User: A methionine lies among several tyrosines at the binding site of this target, a DUF1801 domain-containing protein from a Flavobacteriales bacterium.

The target sequence is: MIINKRLKRSTPSLEVYWSAIQEVRRNELSVVRNLILDVWPQAQLDMALNMPTFHLEGEPFCALADQKNFMVLYVMPYDLLNAFRNELIVQNHGRSCIRFKRLTPELLDLFDRIIKYTGSRFTESTYYGKASNAHTFLRHVPLT

The starting minibinder, 90 residues long, is: QEEEEEEEEEEQYESEIEDIIIYYFIMMYFFNRFIKRKAERGEEEEVEELEKEFKEFSKEIIRRMAQIQRKYQKFRRNRRRRLRRRARRQ

A model of the two together, with the target as the first chain:
């Protein structure tokens, strides 16, 4: 299955991943990376999930990807994106991500607010699991 | 115009496939986190129930992936036919 193939892929280093990105996209993803690190200077960056992934308190909270058709910002505690749903309606987005072809000032402002909000509140997410009923969350997760 | 619309449709299929894969990995990460915490607390019945839930979730993800892949392959075959027909009319 495709999922099993993805699990078996070797993971590149951050340097290899970043250097392979086409220059225009690399510059824009670097702006978002720098934003995340400016907001959360203690964040640890690695290649979890085979993409640049930012960790707070040992937990992944967001990630950046260069994909064939889009640059993507992923939010691991994606239930927290509900706070932004009115703004996300006009964006190309999935359940846990925002896809973009160009980083506009408006999108960068949205990312700044998302990164601040989700990084400060990720332990309040149902998925980071301090609530007594966290074990049942999977039953109520709709597919896209 | 038609070619541009076909390219956008292909992009959406490809992004939907990638989104489902990444979503599954995110949920697998959370599942493993919850299992670990419940096992540390000795909550064996809750561990068993959560394992059943994730198994059913995984089956649903696989089914959804298969659906999208079938639609994507059909779209690609139809696009190839359209391009061959256009080439013959030159």
């Amino acid at each position: 299955m495709i999922i099993n193939k993805r699990l078996k892929r070797s993971t590149p280093s951050l340097e290899v991943y970043w250097s392979a990105i086409q220059e225009v996209r690399r510059n824009e993803l670097s702006v978002v990376r720098n934003l995340i690190l400016d907001v959360w200077p203690q964040a640890q960056l690695d290649m979890a999930l085979n993409m640049p992934t930012f960790h707070l308190e040992g937990e992944p909270f967001c990630a950046l990807a260069d994909q064939k058709n889009f640059m993507v910002l992923y939010v691991m505690p994606y239930d927290l994106l509900n706070a932004f749903r009115n703004e996300l309606i006009v964006q190309n987005h999935g359940r846990s991500c925002i896809r973009f072809k160009r980083l506009t000032p408006e999108l960068l402002d949205l990312f700044d607010r998302i990164i601040k909000y989700t990084g400060s509140r990720f332990t309040e997410s149902t998925y980071y699991g301090k609530a007594s009923n966290a074990h049942t969350f999977l039953r109520h997760v709709p597919l896209t | 115009q038609e070619e541009e619309e076909e390219e956008e449709e292909e992009e959406q299929y490809e992004s939907e496939i990638e989104d489902i894969i990444i979503y599954y990995f995110i949920m697998m990460y959370f599942f493993n986190r919850f299992i670990k915490r419940k096992a540390e607390r000795g909550e064996e019945e809750e561990v068993e129930e959560l394992e059943k839930e994730f198994k059913e979730f995984s089956k649903e993800i696989i089914r959804r992936m298969a659906q999208i892949q079938r639609k994507y392959q059909k779209f690609r075959r139809n696009r190839r036919r359209r391009l061959r027909r256009r080439a013959r009319r030159q």

How do they meet?

Model: The binder's first helix makes most of the contacts, with help from its second. All structures here are modelled, and effects on binding are computed from them rather than measured.

User: What does the binder substitution Y29D do?

Model: Y29, in the first helix, hydrogen-bonds to target E59 and rests against P60. The mutant ranks lower than the start. Aspartate only grazes target L49 and P60, and is probably too short to replace the ring.

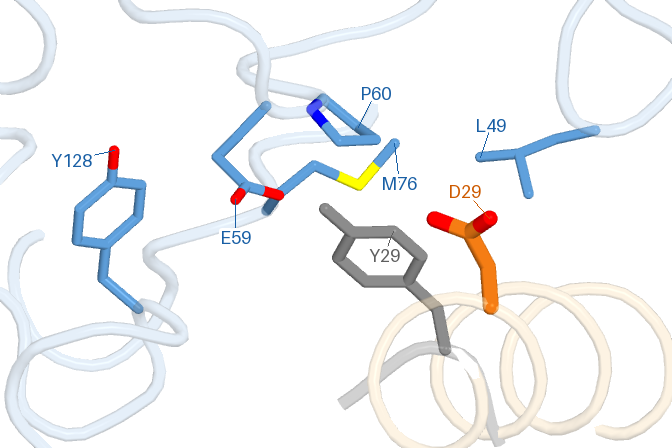
Y29D near target E59 and P60, with the old side chain gray, the new one orange and target residues blue. Dashes in these pictures mark polar contacts in a single prediction; the description keeps to bonds found in a majority of the models.

User: What about S15G with R64I?

Model: S15 lies against target F70 and R99, while R64, in the second helix, brushes target L143. This mutant is predicted to bind more tightly, and both substitutions carry forward. G15 keeps faint contact and I64 has no stable partner, but binder Q12 and D19 gain hydrogen bonds to target N92 and the R95 backbone. Glycine may let the helix settle closer, though neither change is isolated.

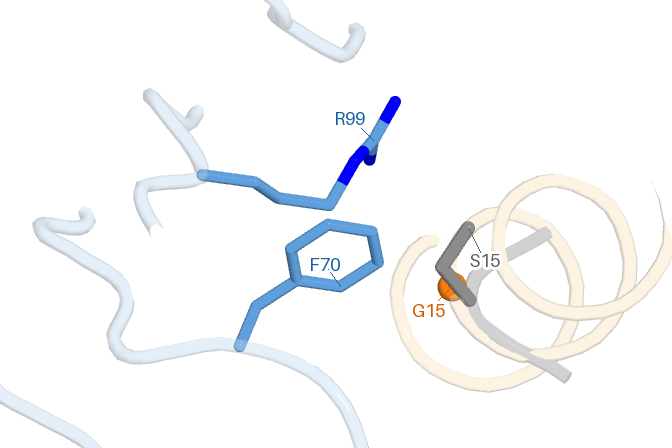
S15G beside target F70 and R99.

User: And adding E14P and I21L?

Model: E14 forms a salt bridge with target K68 and a hydrogen bond with N69; I21 meets target I2 and R6. The pair ranks far lower than the best design so far. No reliable pose emerges, so proline disrupting the helix is only a plausible explanation.

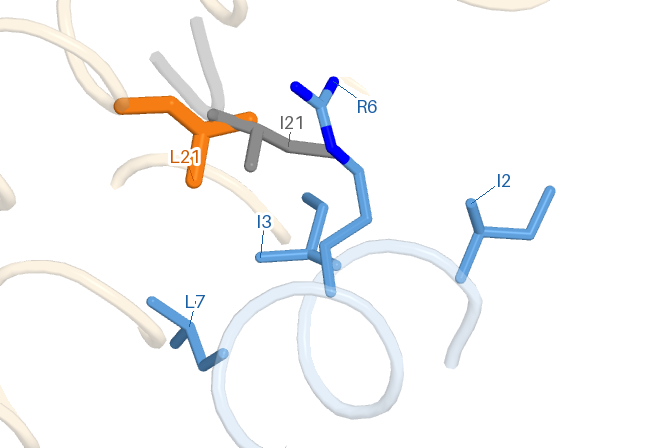
I21L among target I2, I3, R6 and L7.

User: How do Y29N and F34Y fare together?

Model: Y29 contacts target P60, and F34 contacts target F137. Predicted binding is much weaker. N29 now meets target L49 and Y34 meets A131, while binder Y23 loses target Y78. Either substitution could be disturbing the aromatic packing.

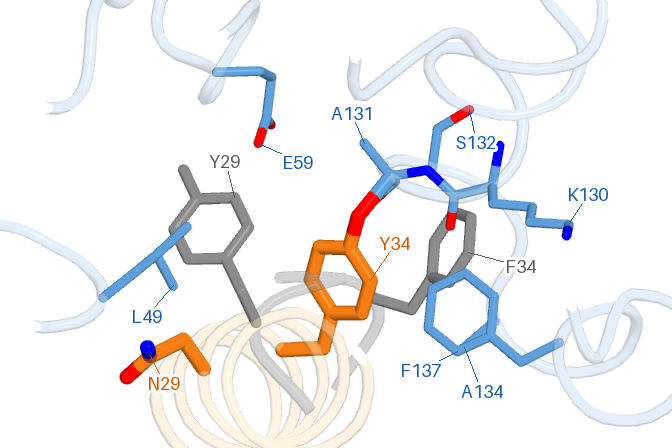
F34Y and Y29N with target L49, E59, A131 and F137.

User: What happens with F30I?

Model: F30 nestles among target M76, Y127, Y128 and F137. The mutant is predicted to bind more weakly. Isoleucine retains only F137, suggesting that it takes a broad ring to span this patch.

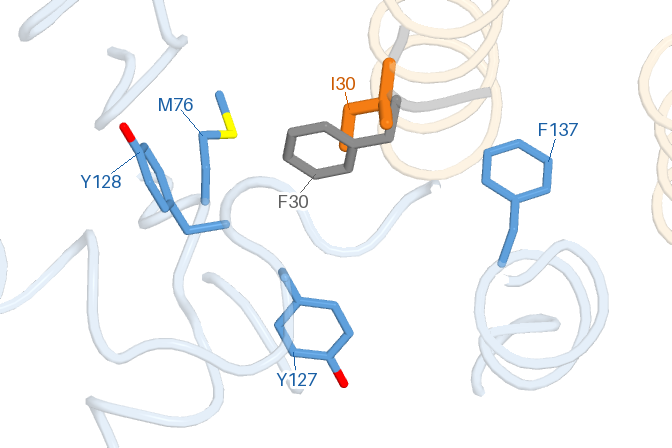
F30I among target M76, Y127, Y128 and F137.

User: And E16N?

Model: E16, on the first helix, only skims target R99. This mutant ranks far lower. Asparagine skims the same residue, but the pose moves and packing against target R95, Y127 and L138 is reduced. Losing negative charge near arginines may matter; the local contacts do not explain the drop.

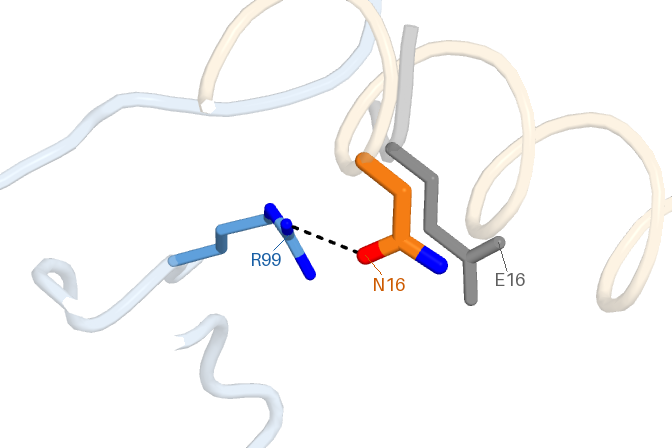
E16N beside target R99.

User: What does E11Y do?

Model: E11 touches target N69 and F70 and pairs with the charge of K101. Much weaker binding is predicted. Tyrosine reaches N69 and K101 but cannot form the salt bridge, and in the shifted pose binder E14 loses its bridge to target K68. Charge pairing probably anchors this end of the helix.

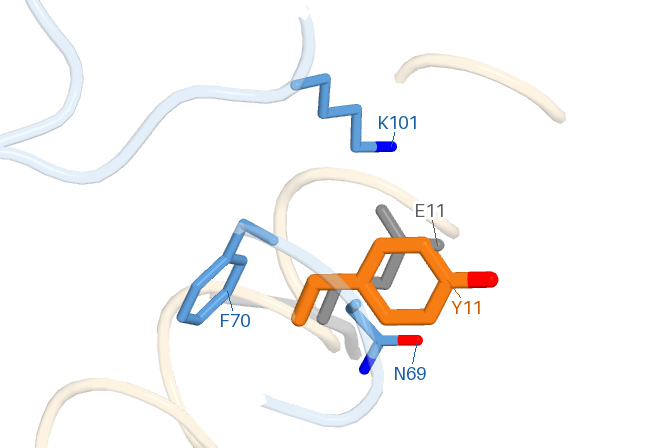
E11Y with target N69, F70 and K101.

User: How about F54L?

Model: F54, in the second helix, has marginal contact with target L138. The ranking is essentially unchanged, and F54 stays. Leucine finds no lasting partner, and the binder repositions, gaining packing on target L7, L49 and N50 while losing contacts with F70, N92 and R95. These changes may offset each other.

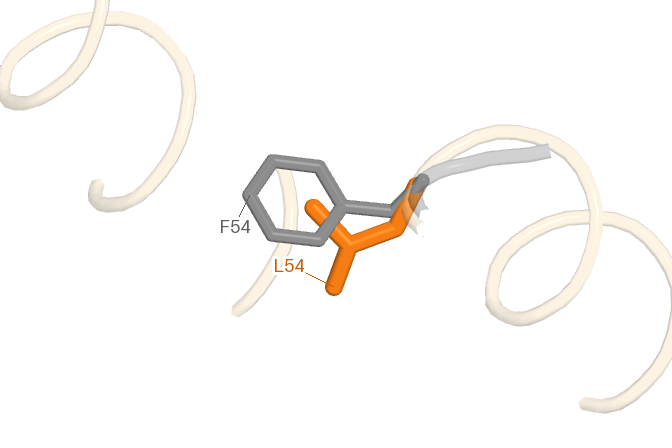
F54L, with the old binder laid onto the new pose.

User: What about F25L with R33Y?

Model: F25 leans on target R6 and L7, and R33 forms a salt bridge with target E59. Together the substitutions rank far lower. Leucine makes only glancing contacts and tyrosine holds none, so lost packing and lost charge pairing could both contribute.

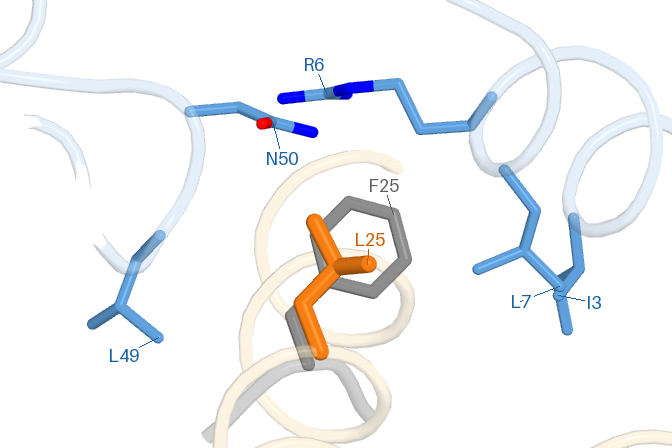
F25L near target R6, L7, L49 and N50.

User: And Y23F?

Model: Y23, midway along the first helix, hydrogen-bonds to target Y78 and lies against Y78, R95, V141 and P142. The mutant ranks higher and becomes the best design so far. Phenylalanine keeps Y78 and R95, and binder F34 gains target Y127. The ring appears to be the useful part, and dropping the hydroxyl may make it easier to bury.

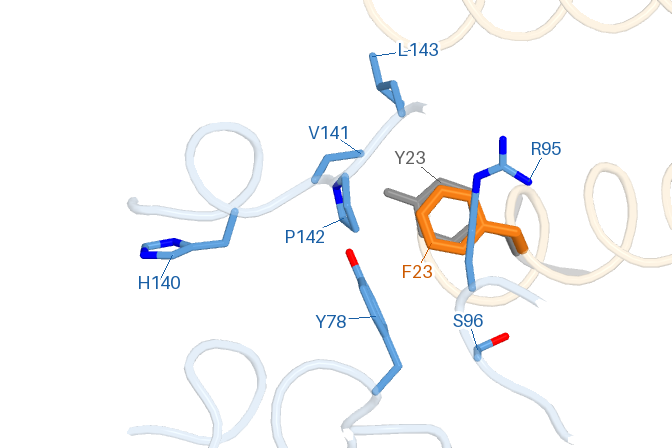
Y23F with target Y78, R95, V141 and P142.

User: What does I22F do to that design?

Model: I22 sits against target M51 and Y74. Binding is predicted to weaken. Phenylalanine also reaches target L49 and M76, but binder D19 loses a salt bridge to target R95. The larger side chain may keep the helix from seating as well.

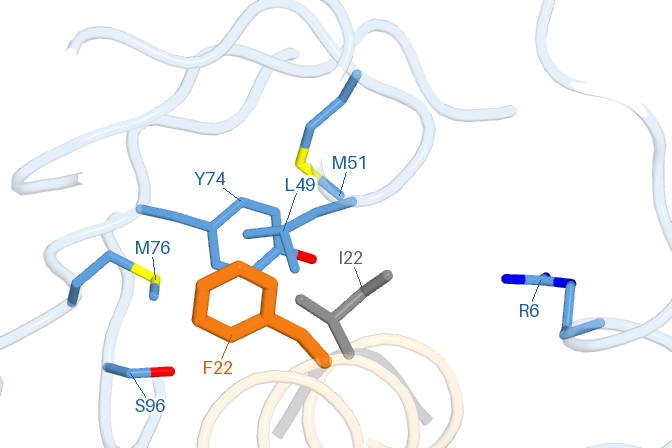
I22F among target L49, M51, Y74 and M76.

User: And I22H with R37P?

Model: I22 has those same partners, M51 and Y74, while R37 just reaches target G129. The mutant ranks lower. Histidine adds target M76, proline has no stable contact, and the shifted binder loses interactions with target R95. A polar ring in a greasy patch or a proline in the helix could be responsible.

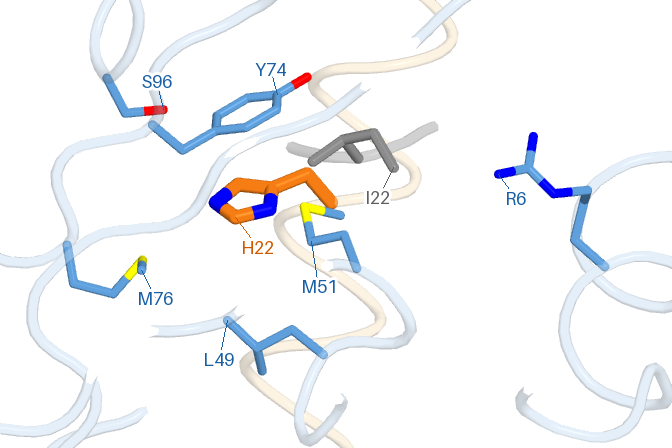
I22H near target M51, Y74 and M76.

User: How does F54M fare?

Model: In the best design so far, F54 rests on target F137. This mutant is expected to bind more weakly. Methionine makes no persistent contact, and binder D19 loses its bridge to target R95. Leucine also lacks contact yet is tolerated in the earlier design, so the reason is unclear.

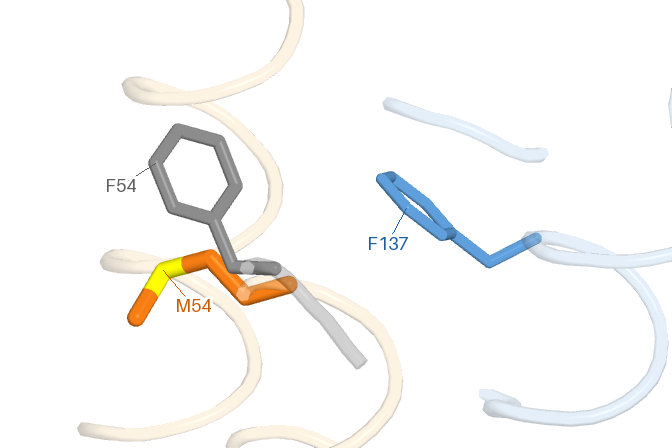
F54M beside target F137.

User: What about F23V?

Model: F23 presses against target Y78 and R95. With valine, the design ranks far lower. V23 touches target L143 instead, and binder D19 loses its polar bonds to R95. Tyrosine and phenylalanine both reach Y78, so valine is probably too small.

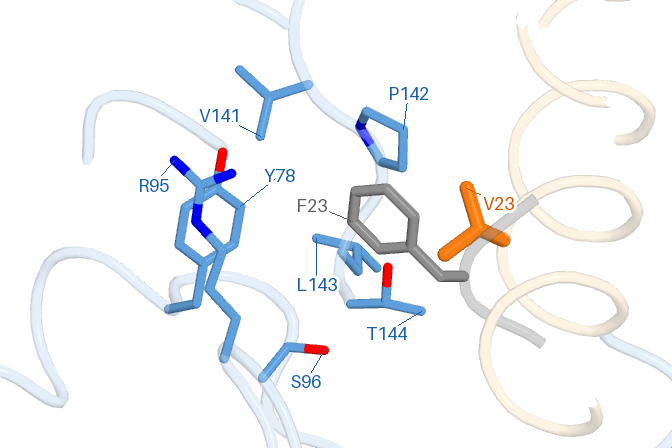
F23V with target Y78, R95 and L143.

User: And I26M together with F54Y?

Model: I26 contacts target M76, and F54 contacts target F137. The pair is predicted to bind much more weakly. M26 touches both target residues, Y54 holds neither, and the pose shifts, shedding contacts with target R95. This mutant cannot separate the two effects.

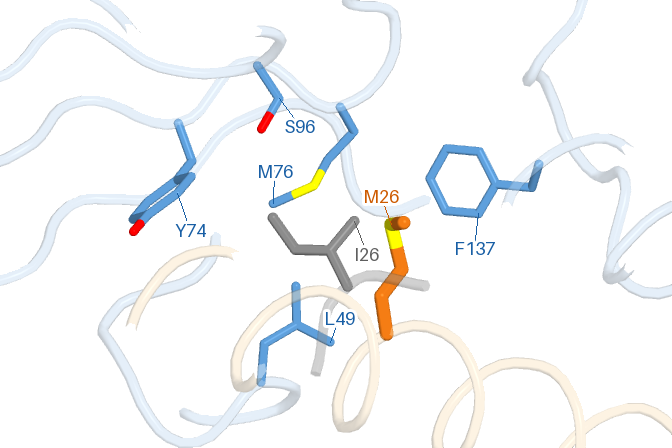
I26M near target Y74, M76 and F137.

User: What happens with R33P?

Model: R33 bridges to target E59, lies along Y128 and hydrogen-bonds to the Y127 backbone. The mutant ranks far lower. Proline keeps none of this, and binder F30 also loses Y127. It likely distorts the helix as well as removing the charge.

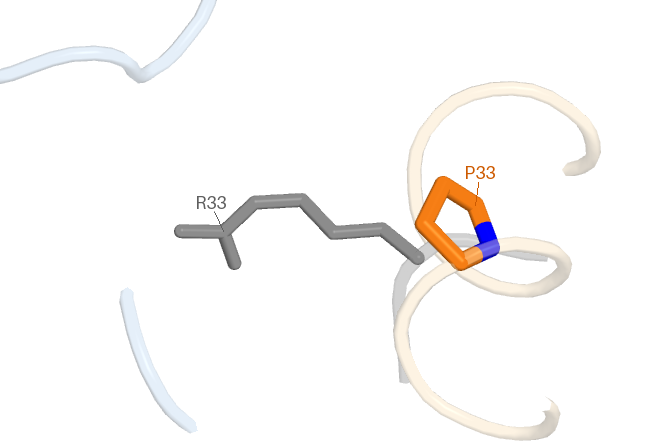
R33P, with the old binder overlaid on the new pose.

User: And F54Y alone?

Model: F54 again starts against target F137. Predicted binding is far weaker. Tyrosine has no steady partner, and the binder shifts, losing contacts with target F70, R95 and R6. This substitution could therefore account for the result with I26M, whose own effect remains unknown. The hydroxyl might disturb packing between the binder's helices, but the contacts do not establish that.

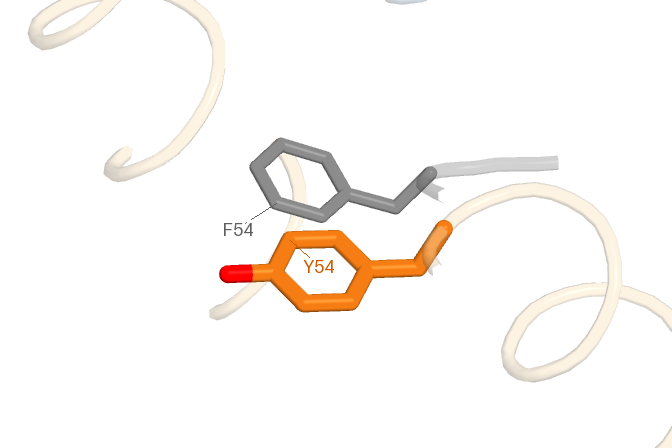
F54Y, with the old binder superimposed on the new pose.

User: What does I64L do?

Model: I64, in the second helix, has no consistent contact with the target. The mutant is predicted to bind more tightly, and the substitution is kept. Leucine lightly touches target R95, while binder D19 gains packing against R95 and binder F23 against target P142. The benefit may be indirect, through a better fit around that arginine.

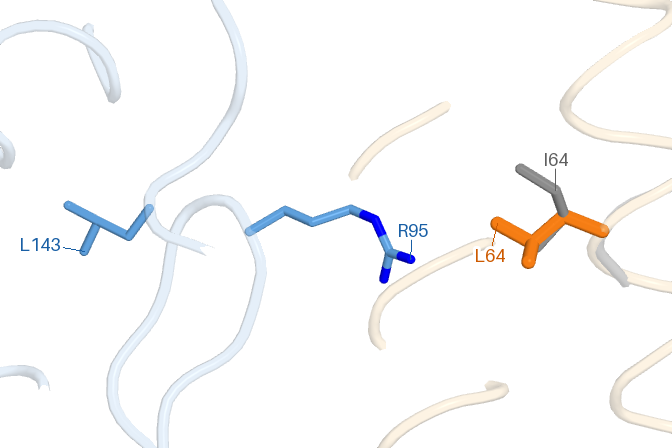
I64L near target R95 and L143.

User: Which design is best overall?

Model: The one carrying S15G, Y23F and R64L, the last reached by way of isoleucine. It ranks far higher than the start, and its interface is predicted with confidence.

Its sequence is: QEEEEEEEEEEQYEGEIEDIIIFYFIMMYFFNRFIKRKAERGEEEEVEELEKEFKEFSKEIIRLMAQIQRKYQKFRRNRRRRLRRRARRQ

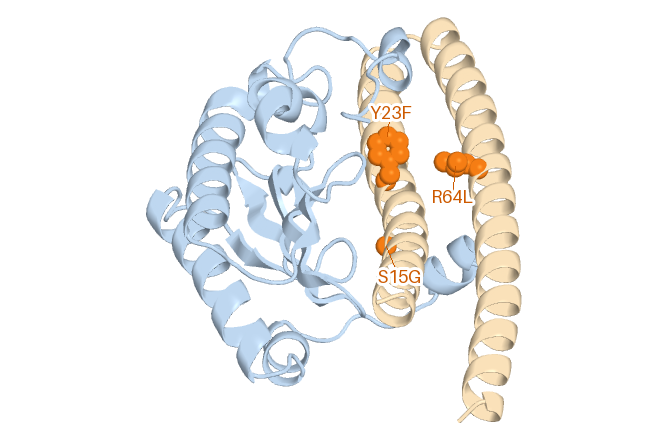
The final complex, with the target pale blue, the binder pale orange and side chains that differ from the start as orange spheres.

User: So what does this target want from a binder?

Model: The predictions favor a helix with a hydrophobic face bordered by matched charges. In the middle, binder I22 and I26 supply compact side chains for target M51, Y74 and M76. Binder position 23 wants a ring against target Y78 and R95, preferably phenylalanine. Binder F30 spans target M76, Y127 and Y128, and binder Y29 meets target E59 and P60. Binder F25 and F34 extend this face, though they, like I26, are changed only in pairs.

Around it, the models favor acidic binder residues E11, E14 and E18 facing target K101, K68 and R6, with binder E16 and D19 near target R95, and binder R33 opposite target E59. Glycine at binder position 15 and leucine at 64 belong to the best combination, while position 54 favors phenylalanine, with leucine tolerated in an earlier design.

The predictions argue against helical prolines, shrinking the central aromatic residues, removing the flanking charges, placing a ring at binder position 22, or putting methionine or tyrosine at 54.